Target, the bacterial lineage-specific thermal regulator protein: MAKSPAPALLQGTLDLLILHALQRGSLHGYAIAQTIHLLSDEVLRVEEGSLYPALYRLELDGAIAATWGLSENNRKAKYYELTRHGRRVLAAQHDTWTRLSMAVGRVLANQP

Starting antibody Fv, numbered sequentially along each chain: VH: QITLKESGPTLVKPTQTLTLTCTFSGFPNELEAGRQSWIRQPPGKALEWLASIYYNDTKVYNPSLKSRLTVTKDTSKNQVVLTMTNMDPVDTATYYCARIDTGFFHYWGQGTLVTVSS VL: DIQMTQSPSSLSTSVGDRVTITCRASQDVSNRLAWYQQKPGKAPKLLIYDADSLESGVASRFSGSGSGTDFTFTISSLQPEDVATYFCQQAGYPPFTFGQGTKLEIK

Folding the sequences together gives this model.
């Protein structure tokens, strides 16, 4: 069976998902992508080409911070955490998404 | 009014295992409460970070001590537990529980002095 | 491990004076540096994080600056309650490491 292409993610949507994945603790990049994949019931597949540029941008924005450490497999890994700013950005983006998705849903459900 | 409090024995003999408990309260939710660390300070010396544990059960250890350290949590009791094996007189220190936020320690317990002597 | 070296090791000055303490990291830690105050028999208190960010509830006379390997902590006008030992700490690379401290006293 041929694999279907993953749905496209807008840059702002990926940021929200990354921040959401980090709210429970520190994760390295591969774990972030796995978390998004699993939580979306395997629908969203975040590739390295999209993930790491977004992590870099979020780090420059001060929304996440990274440190080097050892993973469960004793491999060197860059671990990411939400900053205080990142937790505020997550809350704001989550609220905005909730209102947008509900508004879009009303438009699609109602007759013009 | 966030609080953290260390509890456990104050005197340990060489080769014994130290078990310390950090009990915390006053955090607004479980995610904010779920980032705790252990740090020690030998008398007159610099602080030394030992281990951190996160709500998702991610654990990070000081590599020089990793073989002797275990950190666990019990979120239902608002507790984090440190176990350190094979104690030696050089391990005599005040042991602190502290909340970690991006590698910095924002809230600290009062500390408990653990003396290791025969 | 990243070694944190503070200077001076002790300092005695007068109320109202400007106090400057420096911290050098053995490797580049970007802005990932904090300053703590510790009074005898008490736990450390976070004053400054990420080199120059003031922790909530901390007096504005405390400030920090620097990036990379060289960092500075300043008390603009020393108060009697500022008698303490001050420590820097890096968070760029585990293990998170602390300076040996600077003991601040009033003449």
């Amino acid at each position: 069976m041929a694999k279907s292409p993953a749905p496209a993610l807008l840059q702002g949507t990926l940021d929200l998902l990354i921040l959401h994945a980090l709210q429970r603790g520190s994760l390295h990049g591969y774990a972030i992508a796995q978390t998004i994949h699993l939580l979306s019931d395997e629908v969203l597949r975040v590739e390295e080409g999209s993930l790491y540029p977004a992590l870099y941008r979020l780090e420059l924005d001060g929304a996440i911070a990274a440190t080097w450490g050892l993973s469960e497999n004793n491999r060197k890994a860059k671990y990411y955490e939400l900053t205080r700013h990142g937790r505020r950005v997550l809350a704001a983006q989550h609220d905005t998404w909730t209102r947008l998705s509900m508004a879009v849903g009303r438009v699609l459900a109602n007759q013009p | 009014q966030i609080t953290l409090k260390e509890s456990g024995p104050t005197l340990v003999k060489p080769t014994q295992t130290l078990t310390l408990t950090c009990t915390f309260s006053g955090f607004p939710n479980e995610l904010e409460a779920g980032r705790q660390s252990w740090i020690r300070q030998p008398p007159g010396k610099a602080l030394e970070w030992l281990a951190s544990i996160y709500y998702n059960d991610t654990k990070v250890y000081n590599p020089s001590l990793k073989s002797r350290l275990t950190v666990t949590k019990d979120t239902s009791k608002n507790q984090v537990v440190l176990t350190m094996t094979n104690m030696d007189p050089v391990d005599t220190a005040t042991y602190y529980c502290a909340r970690i936020d991006t590698g910095f320690f924002h809230y600290w317990g009062q500390g408990t002095l653990v003396t290791v002597s025969s | 491990d990243i070694q944190m070296t503070q200077s001076p090791s002790s300092l005695s000055t007068s109320v109202g004076d400007r106090v400057t303490i420096t911290c050098r990291a053995s490797q580049d830690v970007s802005n990932r540096l904090a300053w703590y105050q510790q009074k005898p028999g008490k736990a450390p208190k976070l004053l400054i994080y990420d080199a120059d960010s003031l922790e909530s509830g901390v007096a504005s006379r405390f400030s920090g600056s620097g990036s990379g390997t060289d960092f500075t902590f300043t008390i603009s006008s020393l108060q009697p309650e500022d008698v303490a030992t001050y420590f820097c700490q890096q968070a760029g690379y585990p293990p998170f490491t602390f300076g040996q401290g600077t003991k601040l006293e009033i003449k």

Every structure and binding outcome here was computed, not measured.

## Mutant 1

The heavy-chain swap p.Arg35Asp was predicted to be harmful, and the starting design remained the parent sequence. Arg35, in CDR-H1, had sat near the like-charged target Arg87. An acid might have relieved that repulsion, yet the model could not place the mutant reliably. The starting contacts did not explain the loss.

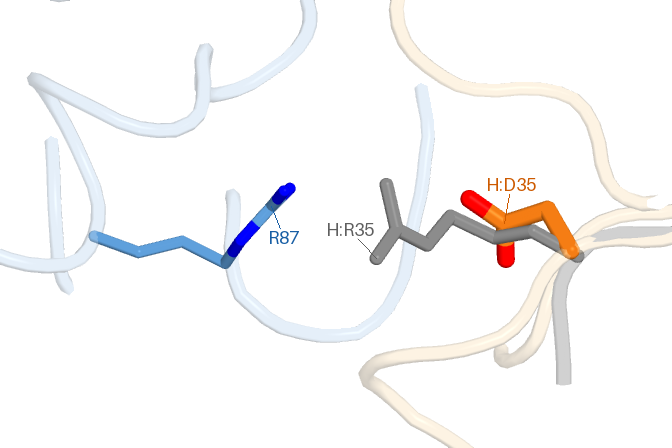
Heavy-chain p.Arg35Asp overlaid on the parent pose near target Arg87, with the old side chain gray, the new one orange and the target blue. Throughout, dashed lines are the polar contacts of just the one model drawn; a bond that most other predictions lack is treated as absent in the text.

## Mutant 2

With light-chain p.Ala91Leu, predicted binding was reduced, and the swap was dropped. Ala91, in CDR-L3, had only grazed target Thr67, and the mutant had no dependable docking. There may have been too little room for leucine.

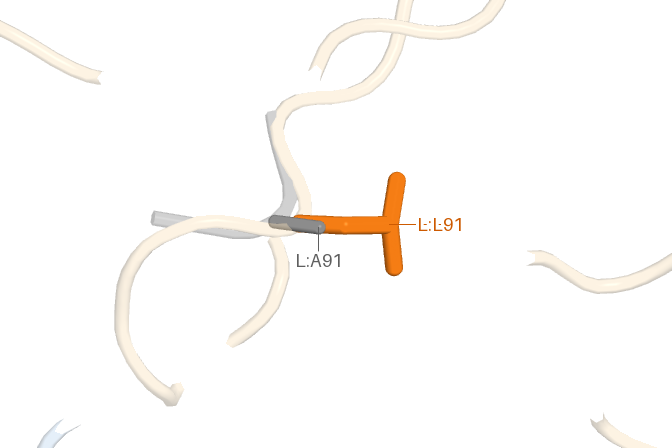
Light-chain p.Ala91Leu overlaid on the parent pose, with no target residue close enough to draw.

## Mutant 3

Heavy-chain p.Leu31Ser and p.Thr102Lys together scored below the parent sequence, so neither was kept. Leu31 (CDR-H1) had rested against target Gln23 and Arg24. Thr102 (CDR-H3) had lain against target Ala65 and Thr83, its backbone hydrogen-bonded to target Glu81. The mutant's placement was uncertain. Lost leucine packing or a long cation in a compact site could each have been responsible.

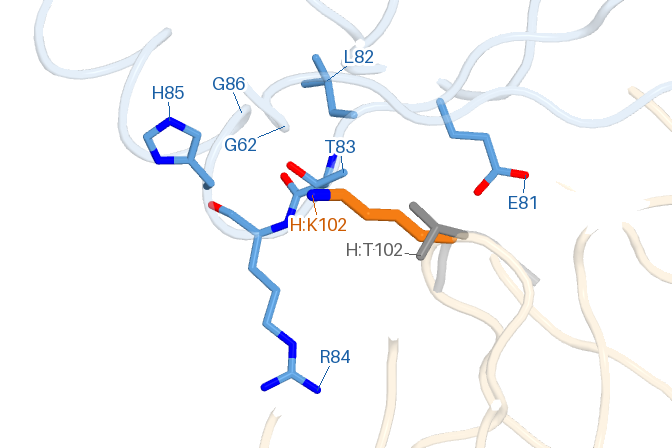
Heavy-chain p.Thr102Lys overlaid on the parent pose, with target Gly62 and Glu81 through Gly86.

## Mutant 4

Heavy-chain p.His106Asp improved predicted binding and entered the parent sequence. In CDR-H3, the histidine's hydrogen bond to target Arg84 became a salt bridge. Heavy-chain Asp101 also gained a salt bridge to that arginine, while heavy-chain Arg99 no longer sat close to target Arg87. The added negative charge probably suited the helix carrying these target arginines.

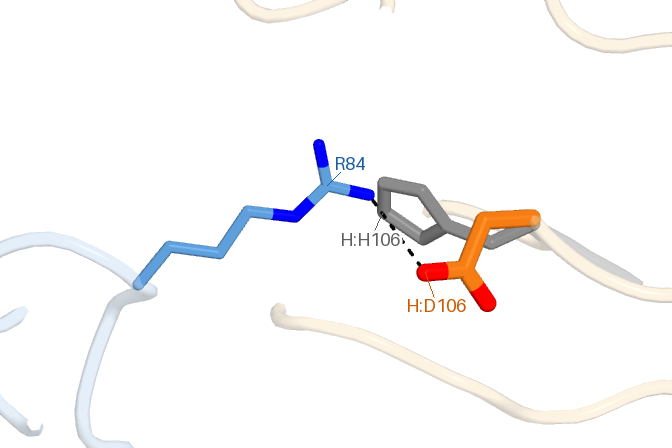
Heavy-chain p.His106Asp beside target Arg84.

## Mutant 5

By the model, heavy-chain p.Asp101Ser made the antibody far less likely to bind, and it was set aside. Asp101, in CDR-H3, had formed salt bridges with target Arg84 and Arg87. No trustworthy complex emerged with serine, plausibly because a neutral hydroxyl could not replace a carboxylate shared between arginines.

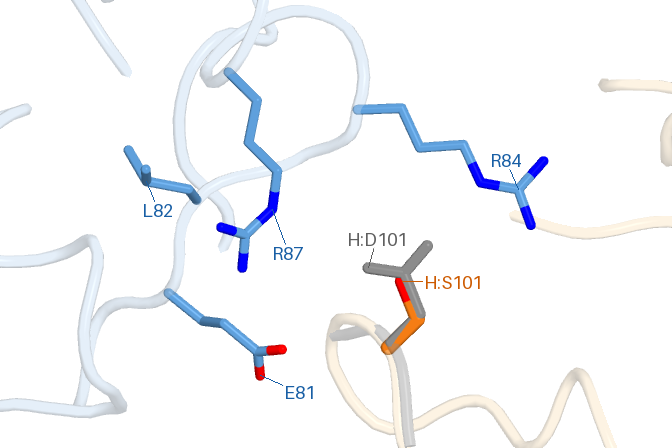
Heavy-chain p.Asp101Ser with target Glu81, Leu82, Arg84 and Arg87.

## Mutant 6

Predicted binding was sharply reduced by heavy-chain p.Thr102Asn, so threonine stayed. This CDR-H3 residue had fitted against target Ala65, Glu81 and Thr83, with a backbone hydrogen bond to the glutamate. The mutant could not be docked with confidence. Like the earlier lysine, asparagine lacks threonine's methyl group and beta branch, suggesting that the compact shape mattered.

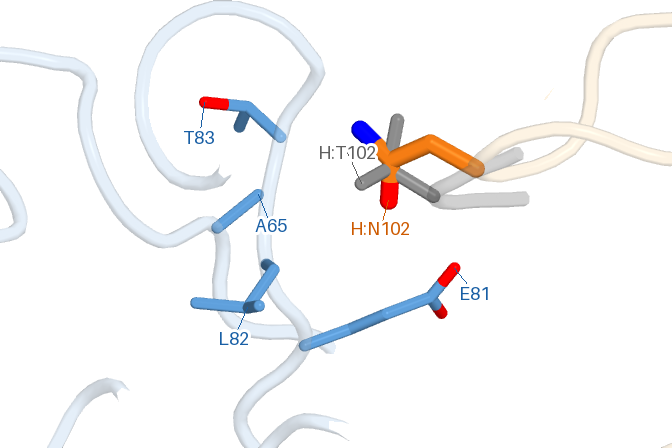
Heavy-chain p.Thr102Asn among target Ala65, Glu81, Leu82 and Thr83.

## Mutant 7

The pairing of heavy-chain p.Thr58Ala with light-chain p.Arg32Ser was predicted to be very harmful and was discarded. Heavy-chain Thr58 (CDR-H2) had hydrogen-bonded to the backbone of target Ser26, while light-chain Arg32 (CDR-L1) had just brushed target Ala65. Alanine removed the bonding hydroxyl, but with simultaneous swaps and no reliable structure, the loss could not be assigned to either.

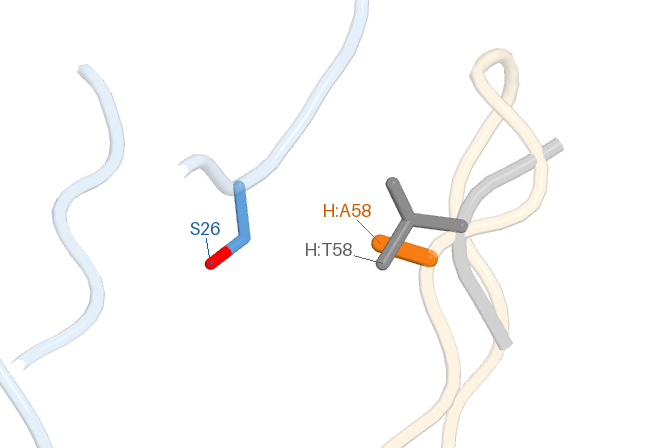
Heavy-chain p.Thr58Ala next to target Ser26.

## Mutant 8

Light-chain p.Glu55Asp left predicted binding essentially unchanged, and the parent sequence kept glutamate. Either acid at this CDR-L2 position formed a salt bridge with target Arg84. The contact apparently tolerated a side chain shorter by one methylene, perhaps because arginine is long and flexible.

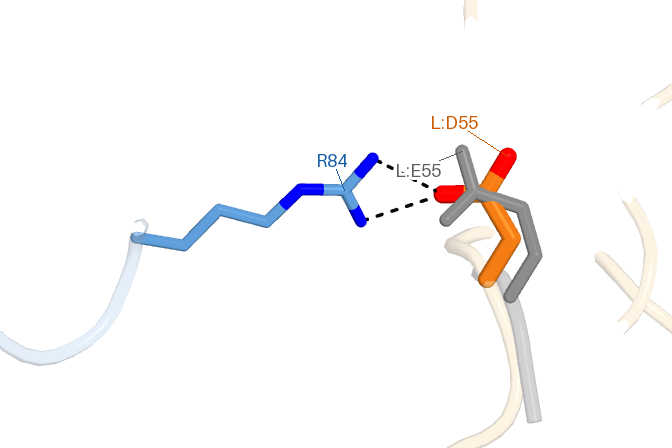
Light-chain p.Glu55Asp alongside target Arg84.

## Mutant 9

Heavy-chain p.Asp106Ser scored below the parent sequence, which retained aspartate. The swap removed this CDR-H3 residue's salt bridge to target Arg84 and left the docking unresolved. Serine and histidine can both form hydrogen bonds, yet both trailed aspartate, pointing to charge as the useful feature.

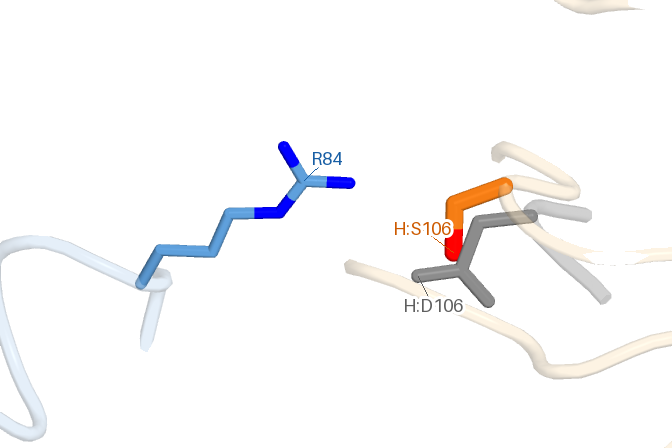
Heavy-chain p.Asp106Ser near target Arg84.

## Mutant 10

The heavy-chain p.Gly103Glu mutant was much less likely to bind, by the model, and went no further. Gly103, in CDR-H3, had made no consistent target contact, and the mutant had no settled placement, so contacts offered no explanation. The loop may have needed glycine's small size or backbone freedom.

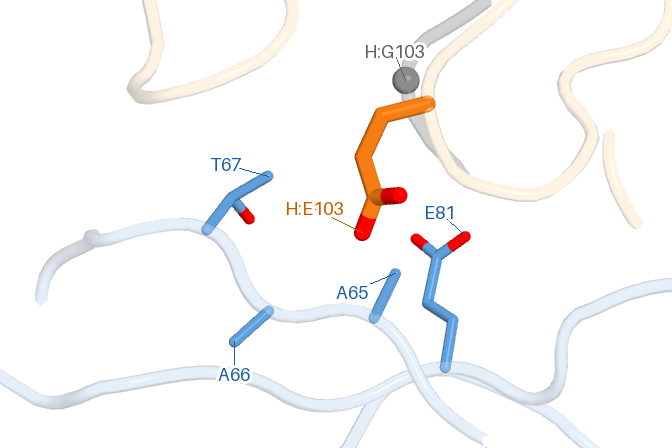
Heavy-chain p.Gly103Glu overlaid on the parent pose, with target Ala65, Ala66, Thr67 and Glu81.

## Mutant 11

Heavy-chain p.Arg35Tyr greatly reduced predicted binding and was not adopted. As with aspartate, removing the CDR-H1 positive charge near target Arg87 yielded no convincing complex. Both an acid and an aromatic ring fared worse, so arginine presumably served a role that outweighed the apparent repulsion.

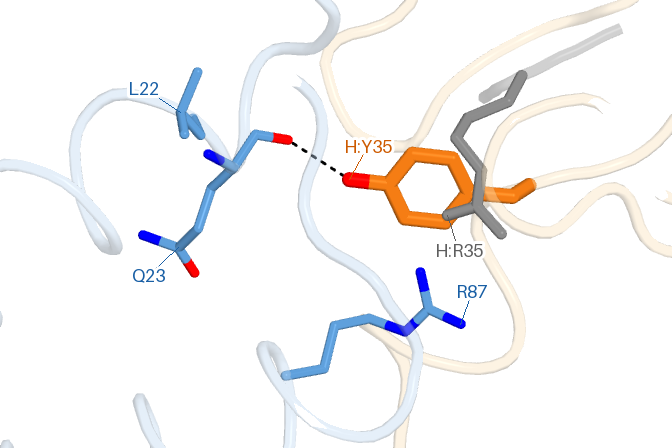
Heavy-chain p.Arg35Tyr with target Leu22, Gln23 and Arg87.

## Mutant 12

Heavy-chain p.Val60Phe was predicted to be very helpful and joined heavy-chain Asp106 in the parent sequence. Valine at this CDR-H2 position had made no lasting target contact, whereas phenylalanine reached target Ser26, Gly69 and Tyr79. Heavy-chain Thr58 also settled against target Ser26 and Tyr79. The broad ring probably covered a surface that valine was too short to reach.

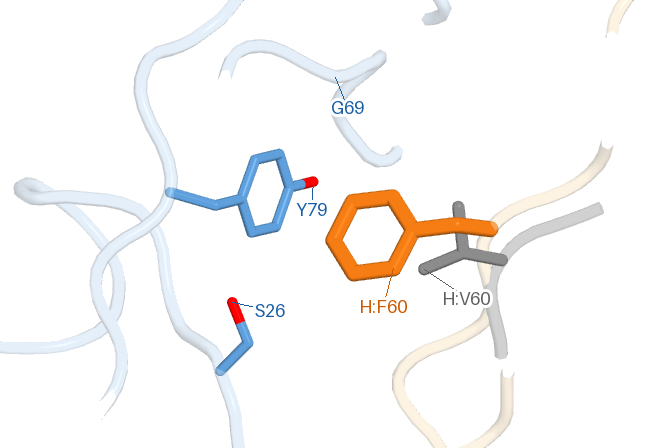
Heavy-chain p.Val60Phe among target Ser26, Gly69 and Tyr79.

## Mutant 13

With heavy-chain p.Tyr54Ile, the design scored far below the parent sequence, and tyrosine was retained. Tyr54 (CDR-H2) had lain across target Gly25, Ser26 and Glu81, hydrogen-bonding to the last, while isoleucine touched only Gly25. Heavy-chain Phe60 lost contact with target Ser26, and heavy-chain Thr102 lost its backbone hydrogen bond to target Glu81. Heavy-chain Tyr55 traded its backbone pairing with target Arg24 for a different hydrogen bond to that residue. The ring and hydroxyl at position 54 thus seemed to support neighboring contacts too.

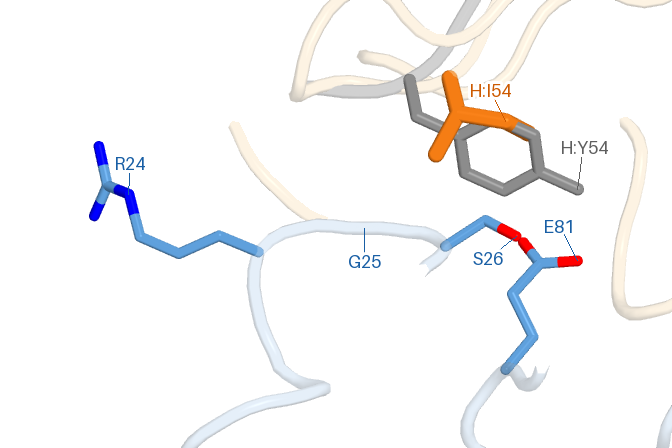
Heavy-chain p.Tyr54Ile with target Arg24, Gly25, Ser26 and Glu81.

## Mutant 14

Combining heavy-chain p.Tyr54Gly and p.Asp101Tyr reduced predicted binding severely, and the parent sequence stood. Glycine removed the CDR-H2 ring that had met target Gly25, Ser26 and Glu81. Tyrosine removed the CDR-H3 charge that had paired with target Arg84 and Arg87, despite lying near the like-charged Glu81. No clear binding mode remained. Each position had been sensitive alone, but these swaps could not be weighed separately.

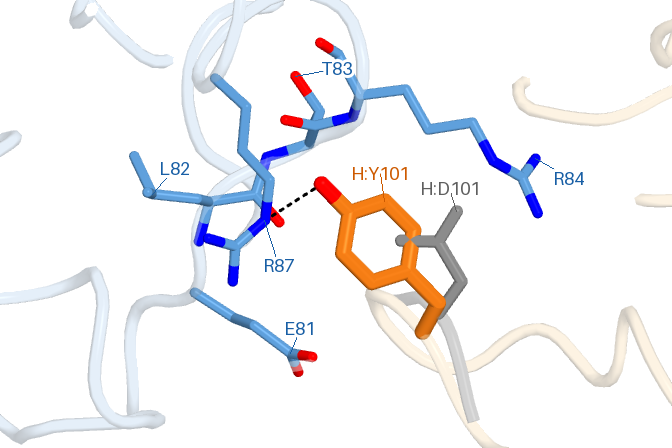
Heavy-chain p.Asp101Tyr with target Glu81 through Arg84, and Arg87.

## Mutant 15

Heavy-chain p.Asn56Asp plus light-chain p.Pro94Ile improved predicted binding, and both were carried forward. In CDR-H2, Asp56 preserved asparagine's packing and backbone pairing with target Arg24 but gave up its contacts with target Gly25 and Ser26. Heavy-chain Thr58 also let go of target Ser26 and Tyr79.

In CDR-L3, Pro94 had leaned on target Trp68, whereas Ile94 lay against target Thr67 and formed a backbone hydrogen bond with the tryptophan. Light-chain Gly92 also paired with the backbone of target Trp68, while target Thr67 gained a hydrogen bond with the backbone of light-chain Ala91 and packing from light-chain Phe96. Replacing proline frees a backbone NH, which may have let the loop align with the target strand, although neither swap was tested alone.

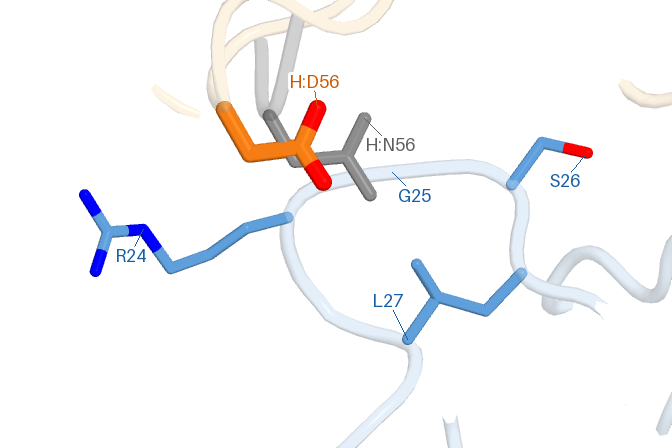
Heavy-chain p.Asn56Asp beside target Arg24, Gly25, Ser26 and Leu27.

## What the predictions favored

Mutant 15 ranked highest, scoring far above the start with a confidently modelled interface. It carried heavy-chain p.Asn56Asp, p.Val60Phe and p.His106Asp, and light-chain p.Pro94Ile.

Final sequence: VH: QITLKESGPTLVKPTQTLTLTCTFSGFPNELEAGRQSWIRQPPGKALEWLASIYYDDTKFYNPSLKSRLTVTKDTSKNQVVLTMTNMDPVDTATYYCARIDTGFFDYWGQGTLVTVSS VL: DIQMTQSPSSLSTSVGDRVTITCRASQDVSNRLAWYQQKPGKAPKLLIYDADSLESGVASRFSGSGSGTDFTFTISSLQPEDVATYFCQQAGYIPFTFGQGTKLEIK

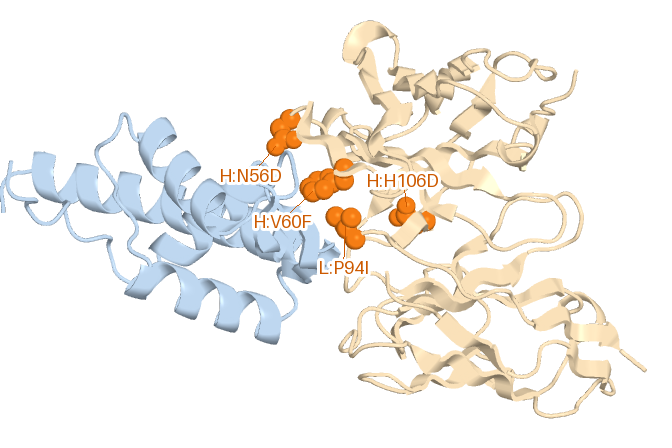
The final complex, with the target pale blue, the antibody pale orange and side chains that differ from the start as orange spheres.

The predictions favored acids facing target Arg84 and Arg87: heavy-chain Asp101 and Asp106, accompanied by heavy-chain Glu32 and either acid at light-chain position 55. Around target Ser26, Tyr79 and Glu81, they favored the aromatic heavy-chain Tyr54 and Phe60, with compact heavy-chain Thr102 against target Ala65 and Thr83. The best design also paired backbones, CDR-H2 with target Arg24 and CDR-L3 with target Trp68.

The changes to avoid, by the model, were neutralizing the CDR-H3 aspartates, removing the ring of heavy-chain Tyr54, and enlarging heavy-chain Thr102, heavy-chain Gly103 or light-chain Ala91. Heavy-chain Arg35, which formed a salt bridge with target Glu81 in the final complex, was best left in place despite the like charge nearby.